Comparing antibody variants against ClpS 2

The target is ATP-dependent Clp protease adapter protein ClpS 2.

Target sequence: MSDSPVDLKPKPKVKPKLERPKLYKVMLLNDDYTPREFVTVVLKAVFRMSEDTGRRVMMTAHRFGSAVVVVCERDIAETKAKEATDLGKEAGFPLMFTTEPEE

Starting antibody Fv, numbered sequentially along each chain: VH: QVQLVQSGAEVKKPGASVKVSCKASGYTSDKLFMNWVRQAPGQGLEWMGWILPFGGFPNYAQKVQGRVTMTADTSTSTAYMDLRSLRSDDTAVYYCARVTAQRDGIGMDVWGQGTTVTVSS VL: DIVMTQTPLSLSVTPGQPASISCKSSQSLVDFFGTTRLYWYLQKPGQPPQLLIYKGSNRFSGVPDRFSGSGSGTDFTLKISRVEAEDVGIYYCMQKVQTPPTFGQGTKVEIK

Predicted structure:
Amino acid sequence: MSDSPVDLKPKPKVKPKLERPKLYKVMLLNDDYTPREFVTVVLKAVFRMSEDTGRRVMMTAHRFGSAVVVVCERDIAETKAKEATDLGKEAGFPLMFTTEPEE
Amino acid sequence: QVQLVQSGAEVKKPGASVKVSCKASGYTSDKLFMNWVRQAPGQGLEWMGWILPFGGFPNYAQKVQGRVTMTADTSTSTAYMDLRSLRSDDTAVYYCARVTAQRDGIGMDVWGQGTTVTVSS
Amino acid sequence: DIVMTQTPLSLSVTPGQPASISCKSSQSLVDFFGTTRLYWYLQKPGQPPQLLIYKGSNRFSGVPDRFSGSGSGTDFTLKISRVEAEDVGIYYCMQKVQTPPTFGQGTKVEIK
Repeated sequence: MSDSPVDLKPKPKVKPKLERPKLYKVMLLNDDYTPREFVTVVLKAVFRMSEDTGRRVMMTAHRFGSAVVVVCERDIAETKAKEATDLGKEAGFPLMFTTEPEE
Repeated sequence: QVQLVQSGAEVKKPGASVKVSCKASGYTSDKLFMNWVRQAPGQGLEWMGWILPFGGFPNYAQKVQGRVTMTADTSTSTAYMDLRSLRSDDTAVYYCARVTAQRDGIGMDVWGQGTTVTVSS
Repeated sequence: DIVMTQTPLSLSVTPGQPASISCKSSQSLVDFFGTTRLYWYLQKPGQPPQLLIYKGSNRFSGVPDRFSGSGSGTDFTLKISRVEAEDVGIYYCMQKVQTPPTFGQGTKVEIK
């Protein structure tokens, strides 16, 4: 009769890993129809930017097709992107803010 | 509960100006549009424009472009409509009405009580 | 500008009977995002307009379920399944797919 005891090593205790929250970028997309002044107003209203910062972000989107507006937690990013896009909808412009993960 | 309270009735002569105020009480948002709509006696509704109070960005109906200025004071939650060079056909009740963009396109959900402006010589 | 045409312009209804109001637009009321931007308002005598229906068919908060909106594209209907005395007033449709927002001429609803 073979004996087959197996050493049972205690499992190491798993410490809770402190994980970085997954962050998301809010992206402003350029379009050819939304007035630049309106884009700047939306950046100030929703993202609390100064006039100067809002203009720089708007011009970045104009020059490069898109701009990073803010990096934050997913639910906040999605809420802010929707708020900003909804202002454009109400004004009658095709203004678009989107979210994507930050690497 | 949000209410919009407008300034009182005005009697004006042709060529004068009128400034109607619209104060929001109970709740304010810097992501709303304040619309102005007028109604001549016995007539339908006519949109005049809106203002986005945060940032002071207005959009005017073409028919009143050049004669109207819409402004807002966010510290007092008050919007203003200033109509210049009044004519007798500007006689109307002037309404303010808010739109909250985040509420999925509900439209003008809160209206002021109206301000009667009479233009006569 | 988008022209909004209401029919009838006046409607006299026996209490408890249904009423139906048509609103036709000169162009589609579907916006860039696929949302129908058609609204119904009631202006009771001596009062400002009040919102009844938004986005073609959605009842605004506090609006009785006897009010319903239907339609699509350019052709819309407001129905009152059983007219009550408090429903008296002028009904307006409005579009907000383009600037300027425009209203229909109004339909006056009275009780016989």

All structures and binding outcomes here are computed, and none has been measured.

What do VH L52F, G55L and F57W, with VL F32V, do to the starting design?

Prediction: The variant is predicted to bind far worse, so the starting design remains the incumbent, the best so far. Originally, VH Leu52, Gly55 and Phe57 all lie at or near target Val41, and VL Phe32 rests on target Pro94. Enlarging three neighbours may crowd Val41, but the variant has no reliable pose to confirm this.

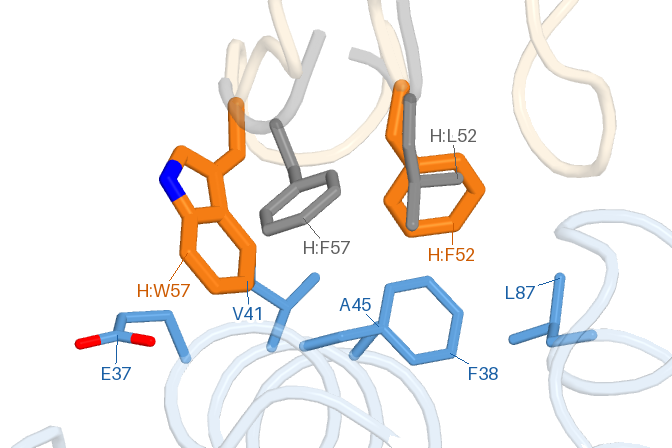
VH F57W and L52F near target Glu37, Phe38 and Val41, with old side chains gray, new ones orange and target residues blue. Here and below, any dashes link polar atoms that lie close in one sampled model; the description keeps to bonds found in a majority of the models.

How about VH F54W and F57R?

Prediction: This pair is expected to hurt badly. In the incumbent, VH Phe54 lies against target Lys44 and Ala45, while VH Phe57 covers target Glu37, Phe38 and Val41. The variant cannot be placed with confidence, though a charged arginine plausibly suits that largely hydrophobic second patch poorly.

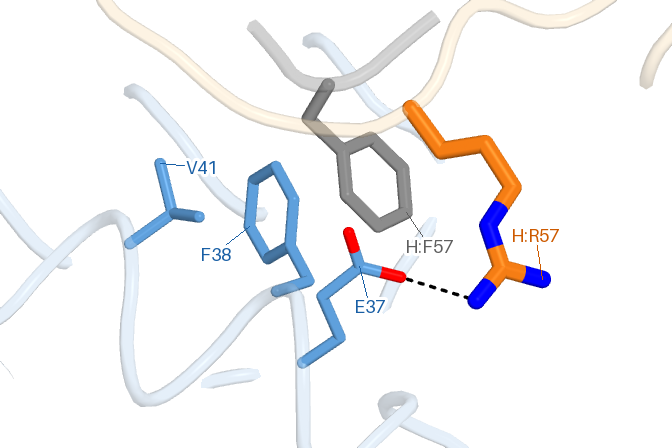
VH F57R beside target Glu37, Phe38 and Val41.

What happens with VH D30E and V99N?

Prediction: Modelled binding is about the same, and the incumbent stays. VH Glu30 keeps the salt bridge to target Arg48 and also reaches Ala45. VH Asn99 hydrogen-bonds to target Glu90, where valine only packed, and the VH Gly105 backbone does too. The cost of stripping water from polar groups may offset these bonds.

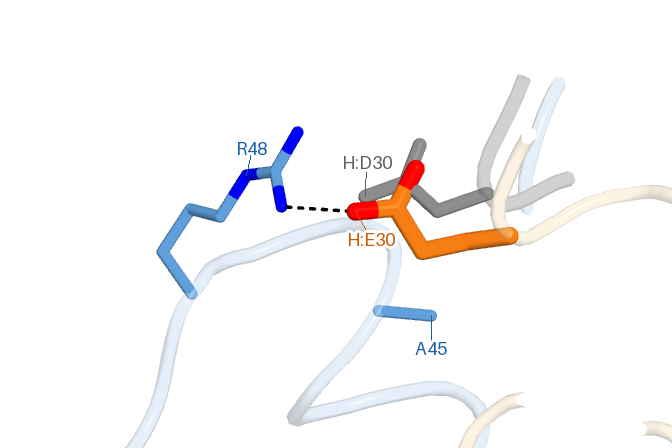
VH D30E with target Ala45 and Arg48.

Where do VH L52M and F57Y lead?

Prediction: The variant is predicted to bind better and becomes the incumbent. VH Met52 keeps leucine's contact with target Val41 and extends to Leu87, while VH Tyr57 covers the same three residues as phenylalanine. A flexible hydrophobic chain spanning two target helices is a plausible benefit, although either change could be responsible.

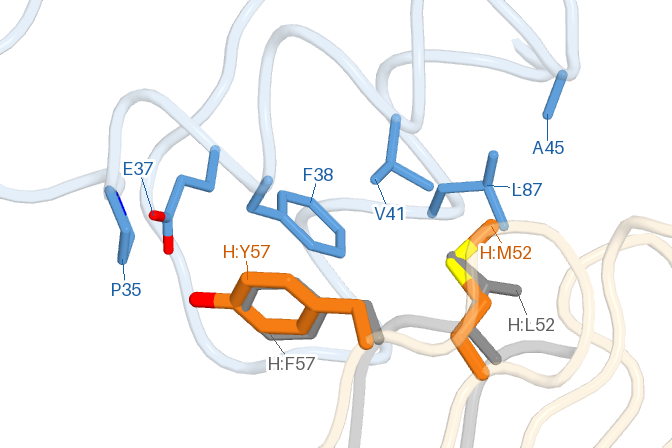
VH F57Y and L52M among target Glu37, Phe38, Val41 and Leu87.

What if VH K31Y, F33W and Y57F accompany VL F33W?

Prediction: Together they are expected to hurt. VH Tyr31 removes a positive charge near target Arg48 and gains Ala45 and Val46, but loses Leu87. VH Trp33 gives up target Phe38, and VH Phe57 slides off Val41 toward Pro35 and Phe93. VL Trp33 adds target Pro94 and Leu95. The new packing may not repay what is lost on the helices.

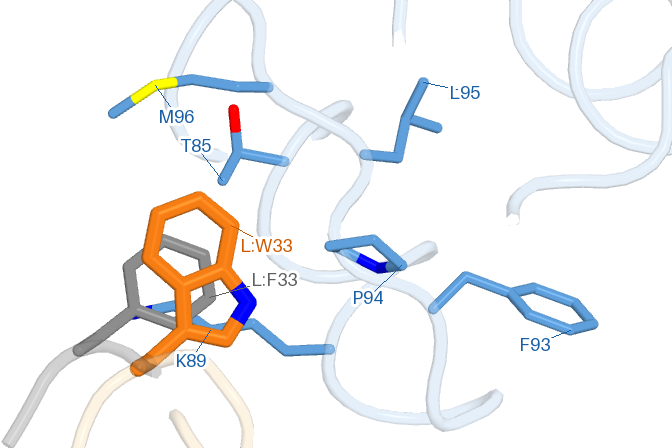
VL F33W against target Thr85, Lys89, Pro94, Leu95 and Met96.

How do VH F33Y and V99T fare?

Prediction: Computed binding is far worse, with no dependable pose. The incumbent's VH Phe33 nestles among target Phe38, Leu87, Glu90 and Ala91, and VH Val99 also meets Glu90. Each change introduces a hydroxyl, which may be costly to bury in so snug a site.

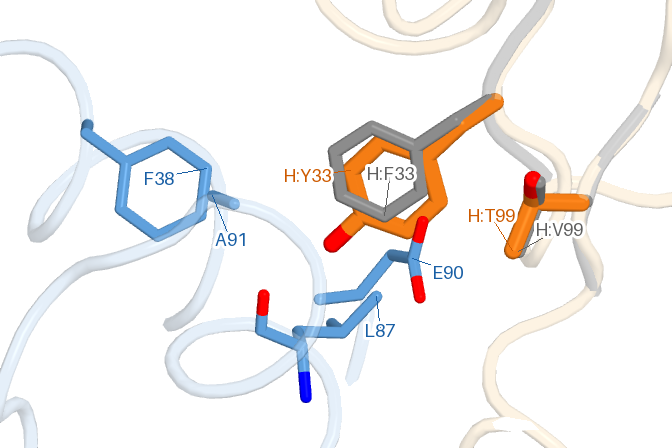
VH F33Y and V99T, laid onto the incumbent's pose, near target Phe38, Leu87, Glu90 and Ala91.

What comes of VH Q102T and R103S in CDR-H3?

Prediction: These changes are expected to help, and both are carried forward. Neither old residue holds a steady contact. Now VH Ser103 hydrogen-bonds to target Lys82 and makes a backbone hydrogen bond with Asp86, which VH Thr102 grazes. VH Ala101 also gains packing against target Glu90. Shorter side chains, and one less positive charge near Lys82, may let the loop settle on this helix.

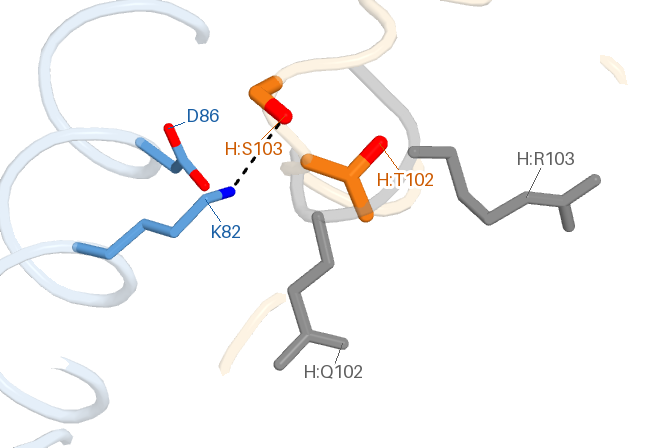
VH R103S and Q102T by target Lys82 and Asp86, with the old binder laid onto the new pose.

What is the effect of VH K31R, F54Y, G55M and Y57R?

Prediction: The variant is predicted to bind much worse. VH Arg57 forms a salt bridge with target Glu37 but abandons Phe38 and Val41. VH Arg31 loses the bridge that lysine makes to target Glu83 in the incumbent, VH Tyr54 loses Lys44, and VH Met52 leaves Leu87. Although VH Met55 picks up target Val41, the new contacts seem a poor exchange for the old.

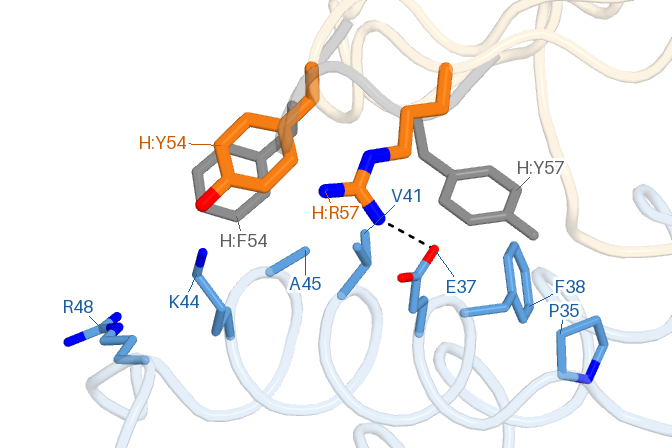
VH Y57R and F54Y along target Glu37, Phe38, Val41, Lys44 and Ala45.

And VH D30E paired with V99P?

Prediction: Expected binding is far worse. No trustworthy pose shows what becomes of the VH Asp30 bridge to target Arg48 or the VH Val99 contact with Glu90. Since D30E was tolerated alongside V99N, suspicion falls on proline, which restricts the backbone and could reshape CDR-H3.

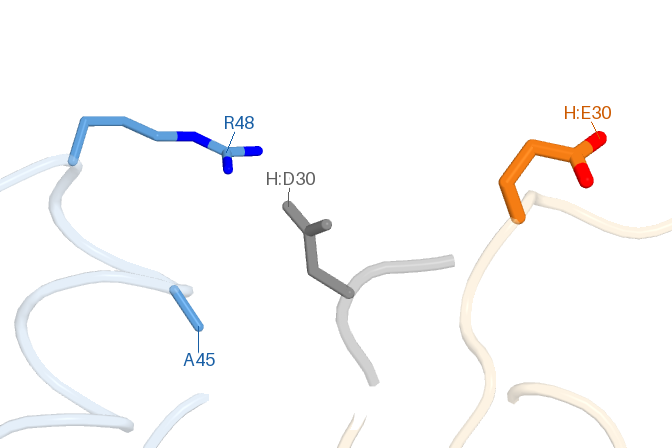
VH D30E, laid onto the incumbent's pose, near target Ala45 and Arg48.

How does VH W50M with VL K96H compare?

Prediction: The combination is expected to hurt greatly. VH Met50 still touches target Ala91. VL His96 swaps lysine's salt bridge to target Glu90 for packing and a hydrogen bond there, plus a backbone hydrogen bond with Lys89. Further away, VH Phe54 loses target Lys44 and Ala45, and VL Phe32 moves from Pro94 to Met96. The large ring, the charge or both may steady the wider interface.

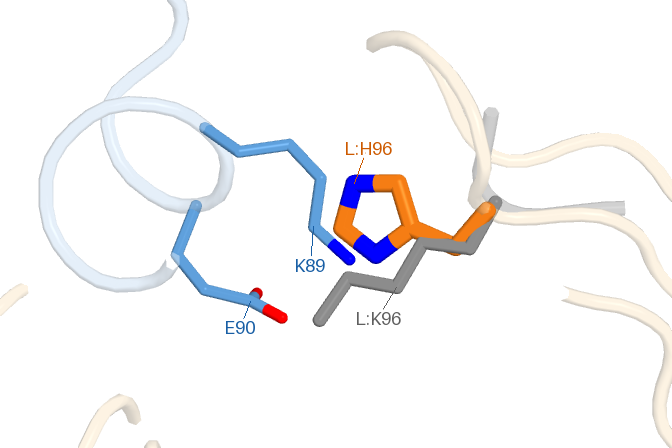
VL K96H at target Lys89 and Glu90, with the old binder laid onto the new pose.

What about VH M52I and Y57W?

Prediction: This variant is predicted to bind far worse. VH Ile52 touches target Phe38 in place of methionine's Val41 and Leu87, and VH Trp57 keeps Phe38 and Val41 but loses Glu37. A shorter, branched chain beside a bulkier ring may fit the two helices less well.

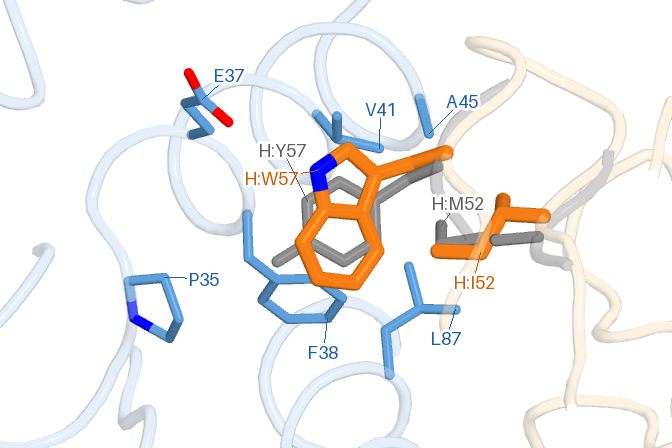
VH Y57W and M52I near target Glu37, Phe38, Val41 and Leu87.

What follows from VH F54E and Y57L?

Prediction: Modelled binding is worse. VH Glu54 keeps target Ala45 and trades packing on Lys44 for a salt bridge to Arg48. VH Leu57 reaches the same three target residues as tyrosine. The contacts alone do not explain the decline, though leucine may cover the patch less fully than a ring.

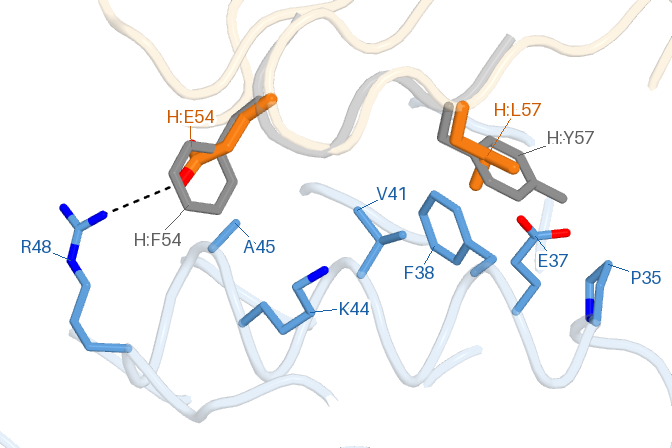
VH Y57L and F54E with target Glu37, Phe38, Val41, Ala45 and Arg48.

What do VH F54I and T100L do alongside VL T35D and P101Y?

Prediction: The variant is predicted to bind better and takes over as incumbent. VL Asp35 forms a salt bridge with target Lys89, while VH Leu100 and VL Tyr101 brush Glu90; none of these positions had a steady contact before. VL Arg37 gains a bridge to target Glu90, and VL Phe32 reaches target Tyr33. Meanwhile VH Ile54 keeps Ala45 but drops Lys44, VH Met52 shifts from Val41 to Phe38, and VH Asp30 loses Arg48. Charge pairing around target Lys89 and Glu90 may outweigh the losses, but no single change can be credited.

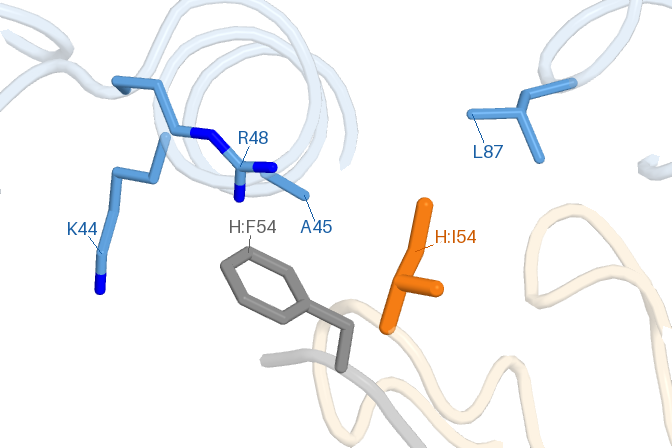
VH F54I beside target Lys44, Ala45, Arg48 and Leu87.

How do VH F33Y, I54E and Y57W fare with VL F32I?

Prediction: They are expected to hurt severely. VH Tyr33 hydrogen-bonds to the backbone of target Leu87 but loses Ala91, and VL Ile32 loses target Tyr33. VH Glu54 and Trp57 keep their predecessors' partners, yet the pose shifts and the VH Lys31 bridge to target Glu83 breaks. The added hydrogen bond apparently cannot make up for the disturbed fit.

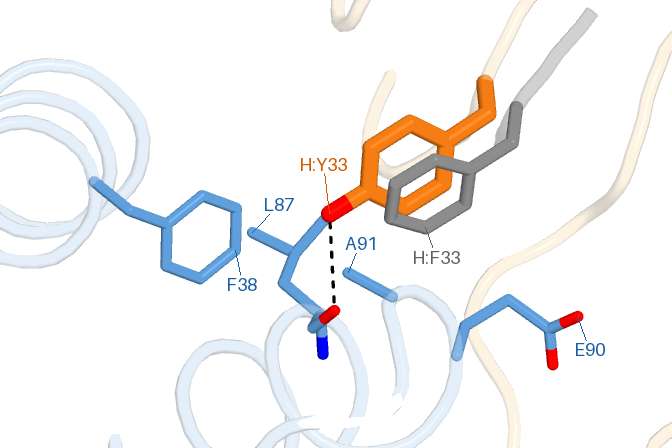
VH F33Y among target Phe38, Leu87, Glu90 and Ala91.

What happens when VH F33M, G55I and T102K join VL F32V?

Prediction: Computed binding is much worse, and the antibody sits in a different pose. VH Met33 meets target Glu37 instead of Leu87, Glu90 and Ala91, and VL Val32 leaves target Tyr33 and Pro94 for Met59. VH Lys102 loses threonine's light contacts, while VH Ile55 presses on target Phe38 and Val41, where glycine only skimmed Val41. The two lost rings and the small glycine may all help set the orientation.

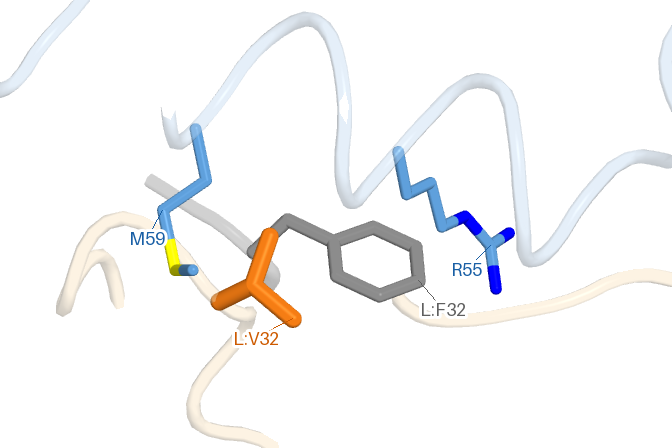
VL F32V near target Arg55 and Met59, with the old binder laid onto the new pose.

What about VH I54V with VL F33Y?

Prediction: Expected binding is essentially unchanged, so neither change is kept. VH Val54 still rests on target Ala45. VL Tyr33 retains target Lys89 and exchanges Pro94 packing for a hydrogen bond to the Leu95 backbone. VH Met52 regains target Val41, while VH Lys31 loses its Glu83 bridge. Gains and losses seem to cancel.

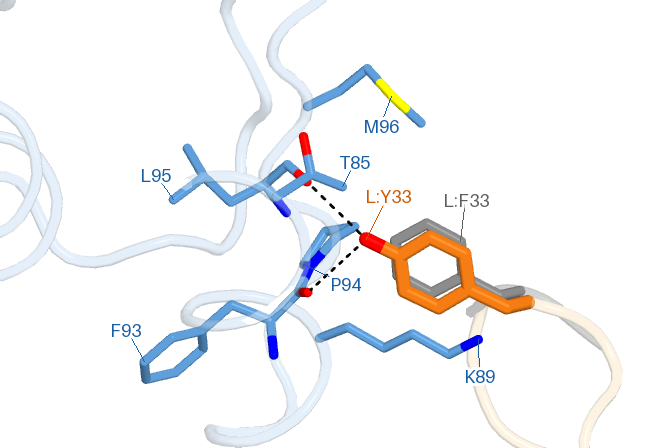
VL F33Y next to target Lys89, Pro94 and Leu95.

Where do VH M52I, Y57I, A101R and G105N lead?

Prediction: The variant is predicted to bind far worse. VH Ile57 holds only target Val41, losing Glu37 and Phe38, and VH Ile52 trades Phe38 for Val41. VH Arg101 loses alanine's contact with target Leu87, perhaps for lack of room. VH Asn105 reaches target Lys89, but VH Trp50 leaves Ala91 and VL Arg37 loses its Glu90 bridge. Several of these losses probably contribute.

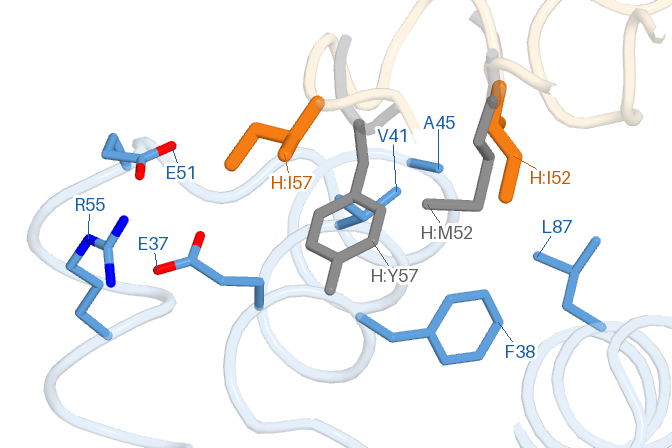
VH Y57I and M52I near target Glu37, Phe38, Val41 and Leu87, with the old binder laid onto the new pose.

The best design of the series carries VH L52M, F54I, F57Y, T100L, Q102T and R103S, with VL T35D and P101Y. It is predicted to bind far better than the starting design, with a confidently modelled interface.

Final sequence: VH: QVQLVQSGAEVKKPGASVKVSCKASGYTSDKLFMNWVRQAPGQGLEWMGWIMPIGGYPNYAQKVQGRVTMTADTSTSTAYMDLRSLRSDDTAVYYCARVLATSDGIGMDVWGQGTTVTVSS VL: DIVMTQTPLSLSVTPGQPASISCKSSQSLVDFFGDTRLYWYLQKPGQPPQLLIYKGSNRFSGVPDRFSGSGSGTDFTLKISRVEAEDVGIYYCMQKVQTPYTFGQGTKVEIK

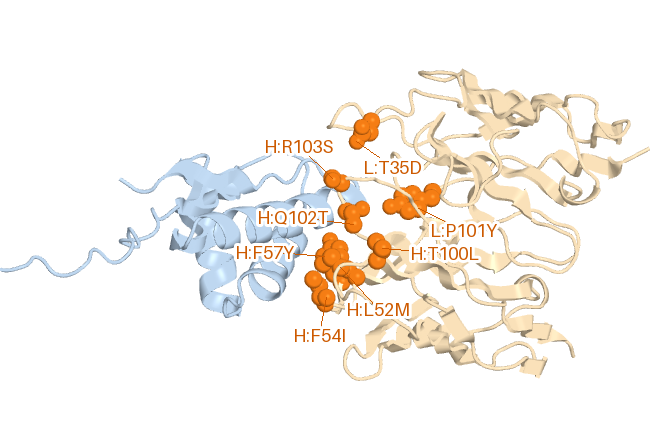
The final complex, with the target pale blue, the binder pale orange and side chains that differ from the start as orange spheres.

Against this target, the predictions favor a closely fitted hydrophobic centre. That means phenylalanine at VH 33 on target Leu87, Glu90 and Ala91, flanked by VH Trp50 and a small VH Ala101. It also means a flexible methionine at VH 52 between the helices, and a single aromatic ring at VH 57, tyrosine in the best design, over target Glu37, Phe38 and Val41. A modest hydrophobic side chain at VH 54 suffices for target Ala45, while rings at VL 32 and 33 cover the region around target Pro94 and Lys89.

Around that centre, they favor matched polar partners: VL Lys96 and Arg37 for target Glu90, VL Asp35 for Lys89, VH Lys31 for Glu83 and VH Ser103 for Lys82. They disfavor variants with tryptophan, arginine or an aliphatic residue at VH 57, a replacement for VH Phe33 or VL Phe32, a bulky residue in place of VH Gly55, or proline at VH 99. Every variant combines changes, so these preferences are inferences, but new salt bridges and hydrogen bonds repeatedly fail to rescue predicted binding when the central packing is disturbed.